# Mutations in a minibinder against a CENP-V/GFA domain-containing protein

The starting design was a helical minibinder of 93 residues, modelled against the CENP-V/GFA domain-containing protein of Paremcibacter congregatus. All structures and outcomes here are predictions, with no binding measurements behind them.

Target sequence: MICQSMTKEQADLPNRMTFSITQETYSARCLCGRIELHAQGDGQNVTLCHCDWCKRSSGAAFVPWVTFAKEDFVVTKGALKLFSSGAISERGFCPDCGATLTFHFPKTVDIALGAFDDPEAFRAKKHIWTSQQLPQIEFIDGLPRSEHE

Starting binder sequence: QNISAENVERFRQRYERLMGHPEEFSAELVRQMIATLQRMLAETSDPEEREYIELMLKVLRSMLREGEVTPPNHMGLKRMYDLLMAQVARNNQ

Structure prediction before any mutation:
Amino acid sequence: MICQSMTKEQADLPNRMTFSITQETYSARCLCGRIELHAQGDGQNVTLCHCDWCKRSSGAAFVPWVTFAKEDFVVTKGALKLFSSGAISERGFCPDCGATLTFHFPKTVDIALGAFDDPEAFRAKKHIWTSQQLPQIEFIDGLPRSEHE
Amino acid sequence: QNISAENVERFRQRYERLMGHPEEFSAELVRQMIATLQRMLAETSDPEEREYIELMLKVLRSMLREGEVTPPNHMGLKRMYDLLMAQVARNNQ
């Protein structure tokens, strides 16, 4: 029965991979709405990154990231501007409104938590790069901490 | 062809030393890690292992060019290490 009900969402995805209706699907967007992203499945790892690169690129004290496998991610509207920020990584943003959106690695894409339409779907699991954490920002969440990645 | 257990363990030990104390950068340690990865690359015909090894080499060589661990210039090394070790484990089953 499920096989015969191929959904409109799968048919409506523009020139992208076909998403399964049996997995959770999430939408994210930039501030101006010119870029829309879709991701599927559970976020593999939700981290709060305190590294200097994340702070510089976003202008925030830290960035919460939700990690997806690259095959579970698609840009559904517009196009990301990409900036190389490491030997094997790139940062995606909206060139029109400046929104920080993605952090790309060879096998995964991180999406900024605040870009999701429903950010409360995700719970932080860990702080990373705490060696670069701003000391005036305190957390009492009890989450595991790593000085580096 | 499989990566030798000796080279996997040698790389693991050096990886843990680097990531346990990244602020104590050692060009010698990074060069030793590069040399071990090059040996591992010569030992494997698995395209996934080769891909992960080549990406780690790219990160480690970048660190040598800068002459220091500039956090976070080793960004992505852990992600590739975890993938490589998982693939090595699968190939040994």

Binder helix 4 ran from the target's Cys51, Trp53 and Trp129, past Phe103 and Phe105, to Lys107. Helix 3 lay against the target's Ile88, Pro106 and Lys107, while a binder loop reached target His148. Each variant was compared with the reference, the best design up to that point. Mutated positions always belong to the binder.

## Glutamate 6 to alanine

Glu6, in helix 1, had no lasting contact with the target. The variant ranked level with the reference. Ala6 also stayed clear, which probably explains the tolerance, although binder Met80 lost contact with target Pro106.

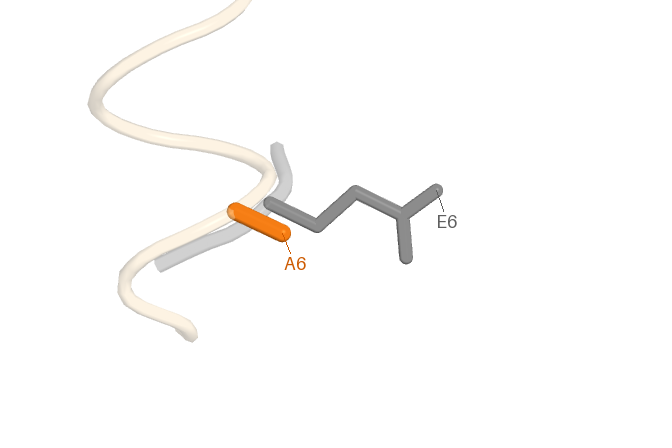
Glutamate 6 to alanine, with the old side chain gray and the new one orange; target residues, blue in these close-ups, are too distant to appear here. These views use one predicted model apiece and draw its polar contacts as dashes; some don't hold up in repeat predictions, and the text doesn't count them.

## Lysine 78 to asparagine

Lys78, in helix 4, rested against target Glu149. With asparagine, the modelled interface deteriorated. Asn78 only grazed Glu149, and binder Met75 left target Trp53. A long, positive side chain may suit this acidic neighbour better than a short, neutral one.

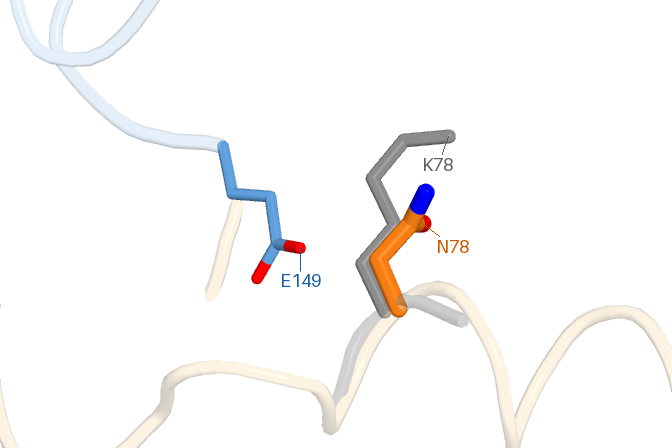
Lysine 78 to asparagine, beside target Glu149.

## Leucine 77 to histidine

Leu77, in helix 4, only brushed target Glu149. The ranking hardly moved. His77 made no persistent contact. Binder His74 gained the target's Cys49, Cys51 and Phe103 while binder Met75 lost Phe103, Phe105 and Trp129, shifts that may have offset each other.

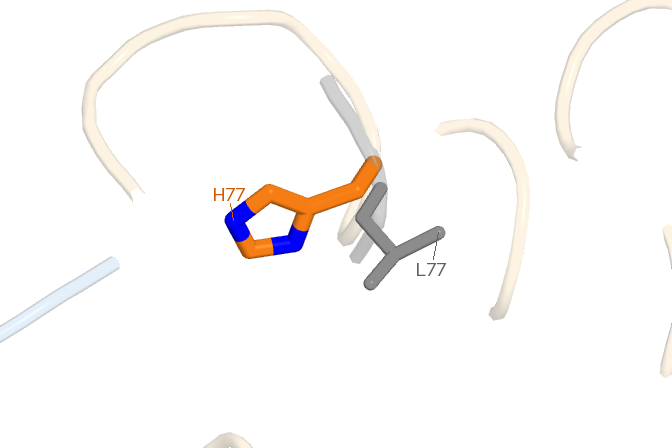
Leucine 77 to histidine, with no target residue near enough to draw.

## Methionine 19 to leucine and lysine 78 to tyrosine

Met19, in helix 1, lay at the fringe of target His148, and Lys78 contacted target Glu149. This variant ranked far worse. Leu19 met His148 and Tyr78 met the target's Trp129 and Glu149, but binder His74 lost Trp129 and binder Gly76 lost its backbone hydrogen bond to Glu149. The uncharged ring may have displaced its neighbours, though the mutations were not tested separately.

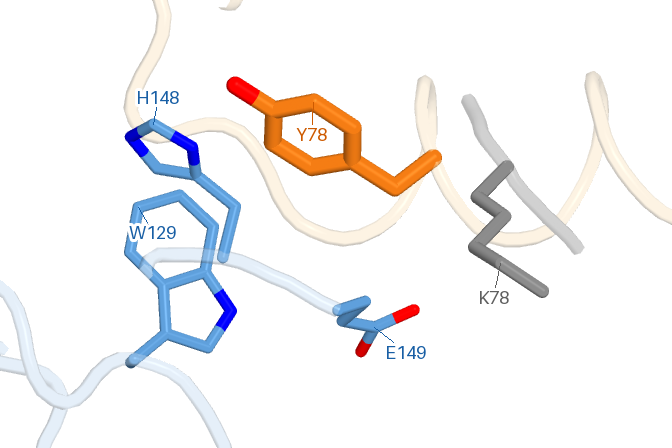
Lysine 78 to tyrosine, with target Trp129, His148 and Glu149.

## Methionine 75 to histidine

Met75, in helix 4, sat among the target's Cys51, Trp53, Phe103, Phe105 and Trp129. Histidine left the modelled interface about as good as before. It kept these partners except Phe105, suggesting that a ring can also fill this aromatic patch.

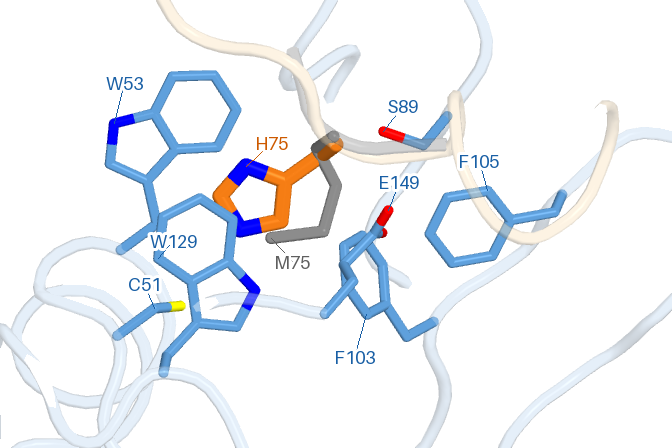
Methionine 75 to histidine, amid target Cys51, Trp53, Phe103, Phe105 and Trp129.

## Lysine 58 to arginine

Lys58, in helix 3, leaned on target Ile88. The variant and the reference ranked alike. Arg58 kept Ile88 and reached target Ala87, so the two long, basic residues appeared interchangeable.

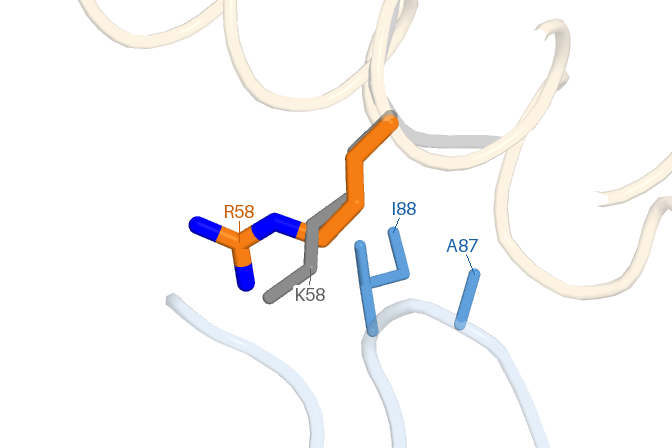
Lysine 58 to arginine, near target Ala87 and Ile88.

## Leucine 77 to lysine and lysine 78 to glutamine

Both positions faced target Glu149, Leu77 marginally and Lys78 more closely. Together, the mutations ranked worse. Both new residues made backbone hydrogen bonds with Glu149, and Lys77 added a salt bridge. However, binder Met75 lost the target's Phe103 and Phe105, and binder Leu55 lost Ile88. The polar gains may not have covered the lost packing.

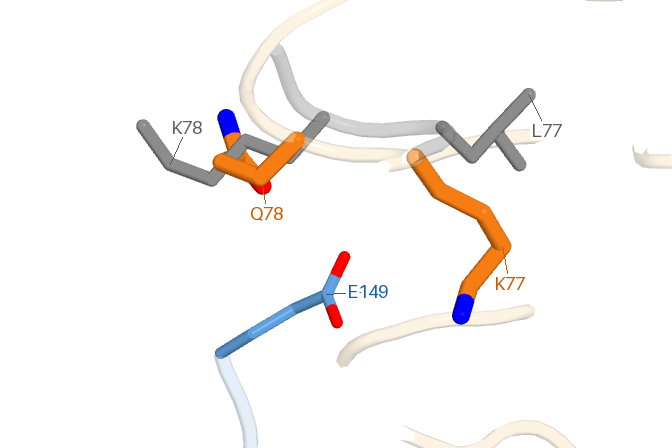
Leucine 77 to lysine and lysine 78 to glutamine, beside target Glu149.

## Glutamate 51 to lysine

Binder Glu51, in helix 3, formed a salt bridge with target Lys107. Reversing its charge ranked far worse, and the binder could no longer be placed reliably. Repulsion between the lysines is a plausible cause.

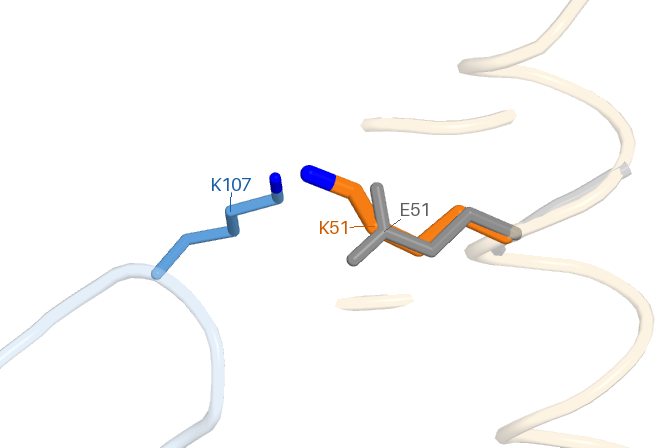
Glutamate 51 to lysine near target Lys107, with the variant superimposed on the earlier pose.

## Proline 22 to leucine, glutamate 51 to lysine, tyrosine 52 to histidine and leucine 55 to valine

Loop residue Pro22 touched target His148. In helix 3, Glu51 and Tyr52 engaged target Lys107, and Leu55 covered the target's Ile88 and Pro106. The combination ranked far worse and gave no trustworthy placement. Lys51 had done the same alone, so little could be inferred about the other mutations.

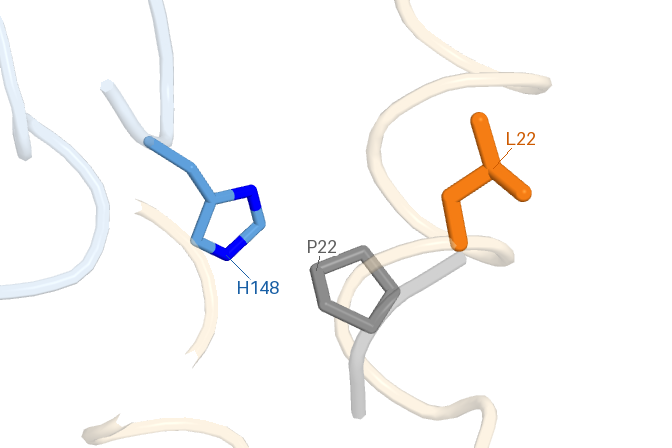
Proline 22 to leucine near target His148, with the variant overlaid on the earlier pose.

## Proline 22 to tyrosine, threonine 70 to asparagine, proline 72 to leucine and leucine 83 to tyrosine

Pro22 contacted target His148, while loop residue Thr70 had no regular partner. In helix 4, Pro72 touched the target's Cys51, Trp53 and Trp129, and Leu83 touched its Lys107. The modelled interface improved, and this variant became the reference.

Tyr22 hydrogen-bonded to His148 and reached Trp129, Asn70 met Trp53, and Tyr83 stayed against Lys107. Leu72 lay on the target's Trp53, Ser85, Gly86 and Phe103, while binder Pro71 picked up Cys51 and Trp53. Fuller coverage around Trp53 may have helped, but no single mutation could be credited.

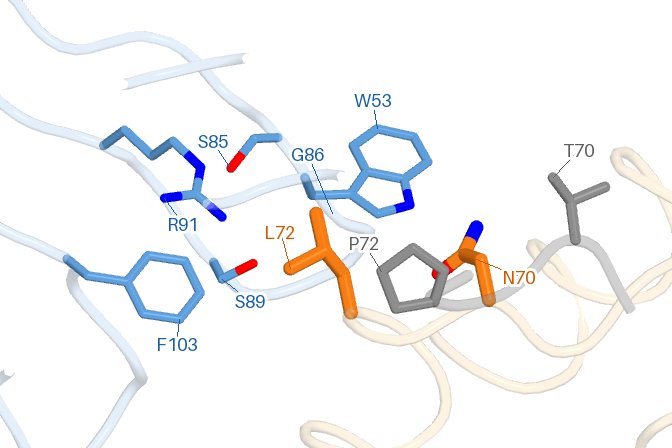
Proline 72 to leucine and threonine 70 to asparagine near target Trp53, Ser85, Gly86 and Phe103, with the old binder overlaid on the new pose.

## Tyrosine 22 to phenylalanine and tyrosine 52 to tryptophan

Tyr22 engaged the target's Trp129 and His148, and Tyr52 lay along its Lys107. The pair ranked worse than the new reference. Phe22 lost His148 and only skimmed Trp129, whereas Trp52 kept Lys107. Either the looser loop contact or the bulkier ring in helix 3 could have been responsible.

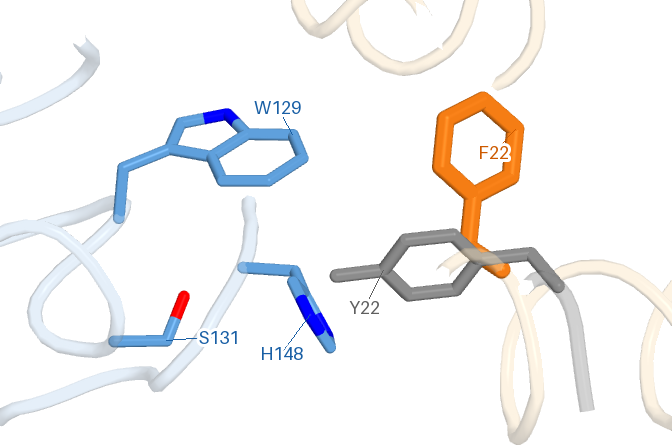
Tyrosine 22 to phenylalanine, with target Trp129, Ser131 and His148.

## Proline 71 to leucine

Pro71, at the start of helix 4, nestled against the target's Cys51, Trp53 and Trp129. The modelled interface deteriorated. Leu71 kept only Trp129, and binder Asn70 came away from Trp53. The compact, rigid proline probably both fitted this surface and held its neighbour in place.

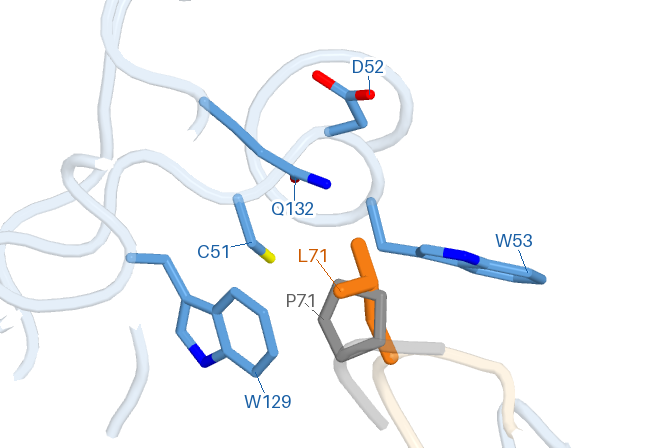
Proline 71 to leucine, near target Cys51, Trp53 and Trp129.

## Tyrosine 22 to proline

This mutation restored the starting residue in place of a tyrosine that touched target Trp129 and hydrogen-bonded to target His148. It ranked better and was carried forward. Pro22 simply rested on His148, while binder Lys78 regained target Glu149 and binder Arg79 regained its salt bridge to target Asp110. The tyrosine's hydrogen bond was thus dispensable, and proline may have steadied the loop.

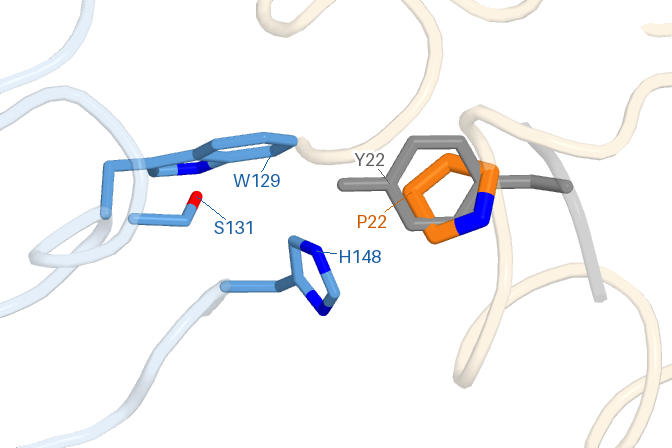
Tyrosine 22 to proline, with target Trp129, Ser131 and His148.

## Arginine 79 to glutamine

Arg79, in helix 4, touched target Phe105, hydrogen-bonded to Thr108 and formed salt bridges with Asp110 and Glu149. Glutamine improved the modelled interface and gave the next reference.

Gln79 kept the bond to Thr108 and added one to the backbone of target Lys107. Binder His74 now hydrogen-bonded to Glu149 and binder Leu55 returned to target Ile88, although the salt bridge from binder Glu51 disappeared. The shorter amide seemed to fit this stretch of target backbone well enough to outweigh the lost charge pairs.

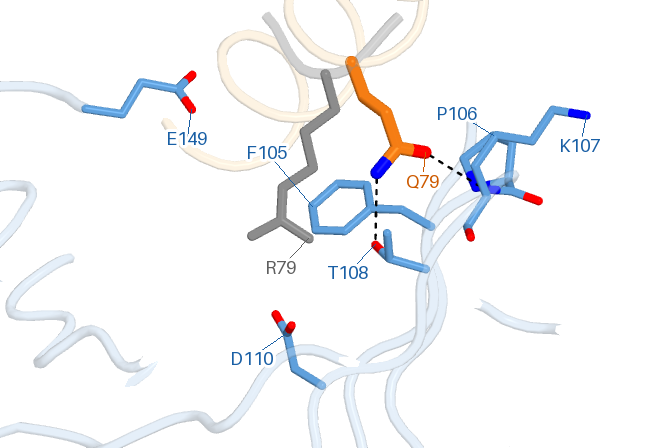
Arginine 79 to glutamine, with target Phe105, Lys107, Thr108, Asp110 and Glu149.

## Leucine 72 to proline

Leu72 spanned the target's Trp53, Ser85, Gly86 and Phe103. Returning to proline ranked worse. Pro72 retained only Trp53, binder Asn73 lost its hydrogen bond to the backbone of target Ala87, and binder His74 left target Glu149. In this setting, the smaller residue apparently left the start of helix 4 less well seated.

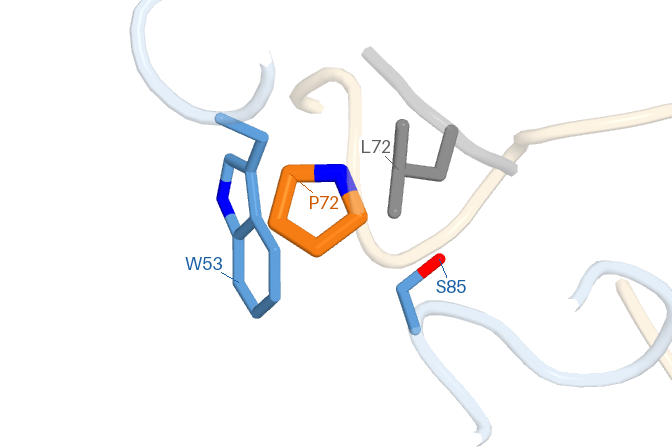
Leucine 72 to proline near target Trp53 and Ser85, with the old binder superimposed on the new pose.

## Serine 45 to threonine

Ser45 lay in a loop with no consistent target contact. The ranking was essentially unchanged. Thr45 also stayed off the target, so its extra methyl group probably mattered little.

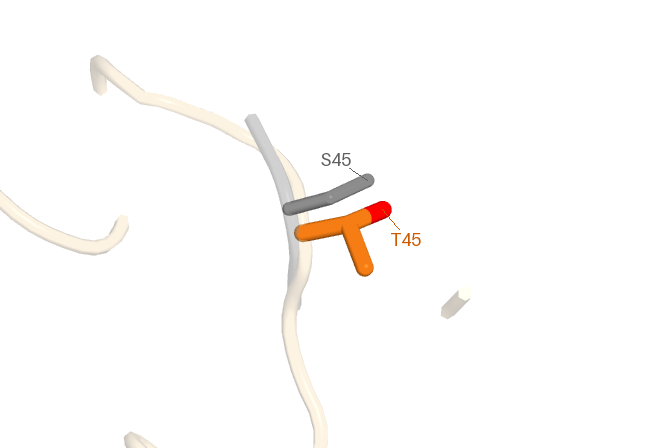
Serine 45 to threonine, with no target residue within drawing range.

## Methionine 19 to asparagine and glutamate 51 to leucine

Met19 grazed target His148, and Glu51 by now only brushed target Lys107. The modelled interface neither improved nor deteriorated appreciably. Asn19 remained at the edge of the target's His148 and Glu149, and Leu51 had no stable partner. The tolerance of a neutral residue at 51 suggested that lysine's earlier cost came from its positive charge.

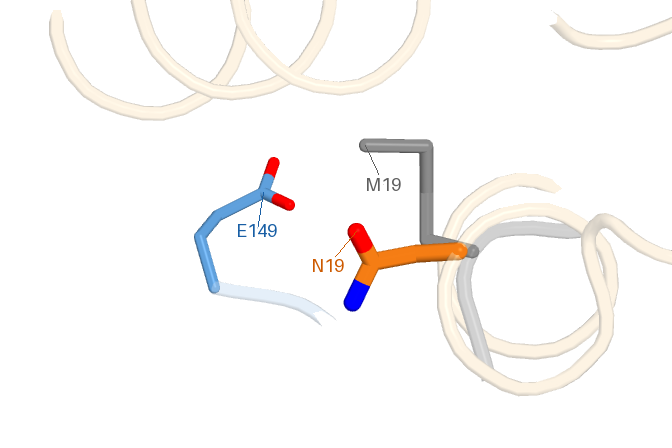
Methionine 19 to asparagine, near target Glu149.

## Leucine 72 to proline and asparagine 73 to aspartate

Leu72 covered the target's Trp53, Ser85, Gly86 and Phe103, while Asn73 hydrogen-bonded to the backbone of its Ala87. This variant ranked better and replaced the reference.

Pro72 now reached Trp53, Ser85 and Phe103. Asp73 held the Ala87 bond and lay against Gly86, and binder Met75 regained Phe103. Because proline alone had ranked worse against the same reference, aspartate made the difference in this pairing. Its carboxylate may accept a backbone hydrogen bond more firmly, and negative charge generally suits the start of a helix.

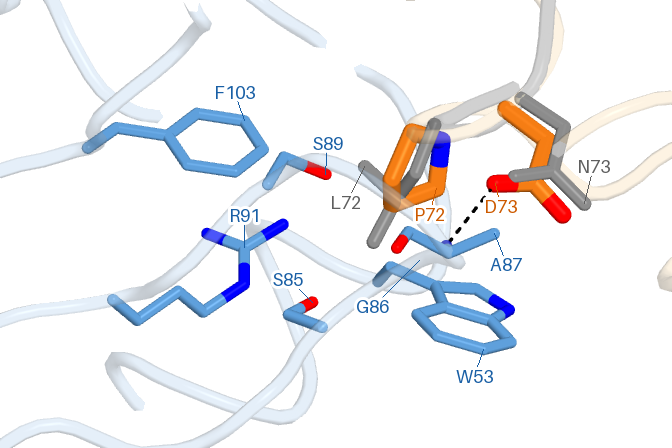
Leucine 72 to proline and asparagine 73 to aspartate, near target Trp53, Ser85, Gly86, Ala87 and Phe103.

## The final design and what the target favors

That variant was the best overall. It ranked far better than the start and had a confidently predicted interface. Its net mutations were threonine 70 to asparagine, asparagine 73 to aspartate, arginine 79 to glutamine and leucine 83 to tyrosine.

Final binder sequence: QNISAENVERFRQRYERLMGHPEEFSAELVRQMIATLQRMLAETSDPEEREYIELMLKVLRSMLREGEVNPPDHMGLKQMYDYLMAQVARNNQ

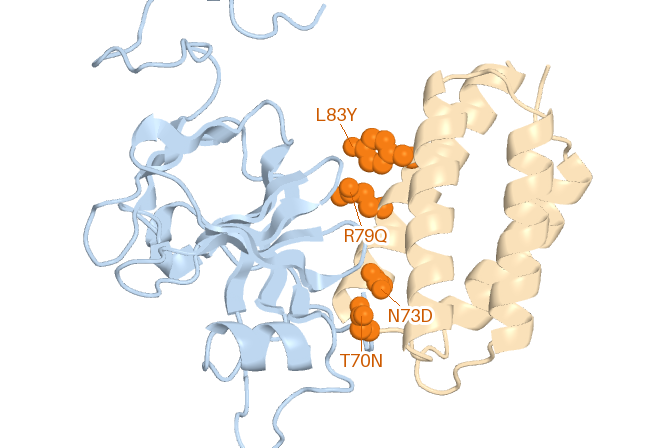
The final complex, with the target pale blue, the binder pale orange and side chains that differ from the start as orange spheres.

The predictions favor a binder whose helix 4 carries most of the interface. Pro71 fits the target's Cys51, Trp53 and Trp129, and methionine or histidine at 75 covers the neighbouring aromatic surface. Position 72 favors leucine beside Asn73, or, better, proline paired with Asp73. Hydrogen bonds to the target backbone, from Asp73 to Ala87 and from Gln79 to Lys107, appear more useful than additional salt bridges. Asn70 and Tyr83 belong to the best design, but their separate contributions are unknown.

Around this core, the models favor proline at 22 against target His148 and lysine at 78 beside target Glu149. Helix 3 supplies Tyr52 against target Lys107, and the hydrophobic Leu55 and Val59, with lysine or arginine at 58, over target Ile88. The predictions argue against a positive charge at 51, leucine at 71, proline at 72 without its aspartate partner, and the neutral replacements tried for Lys78.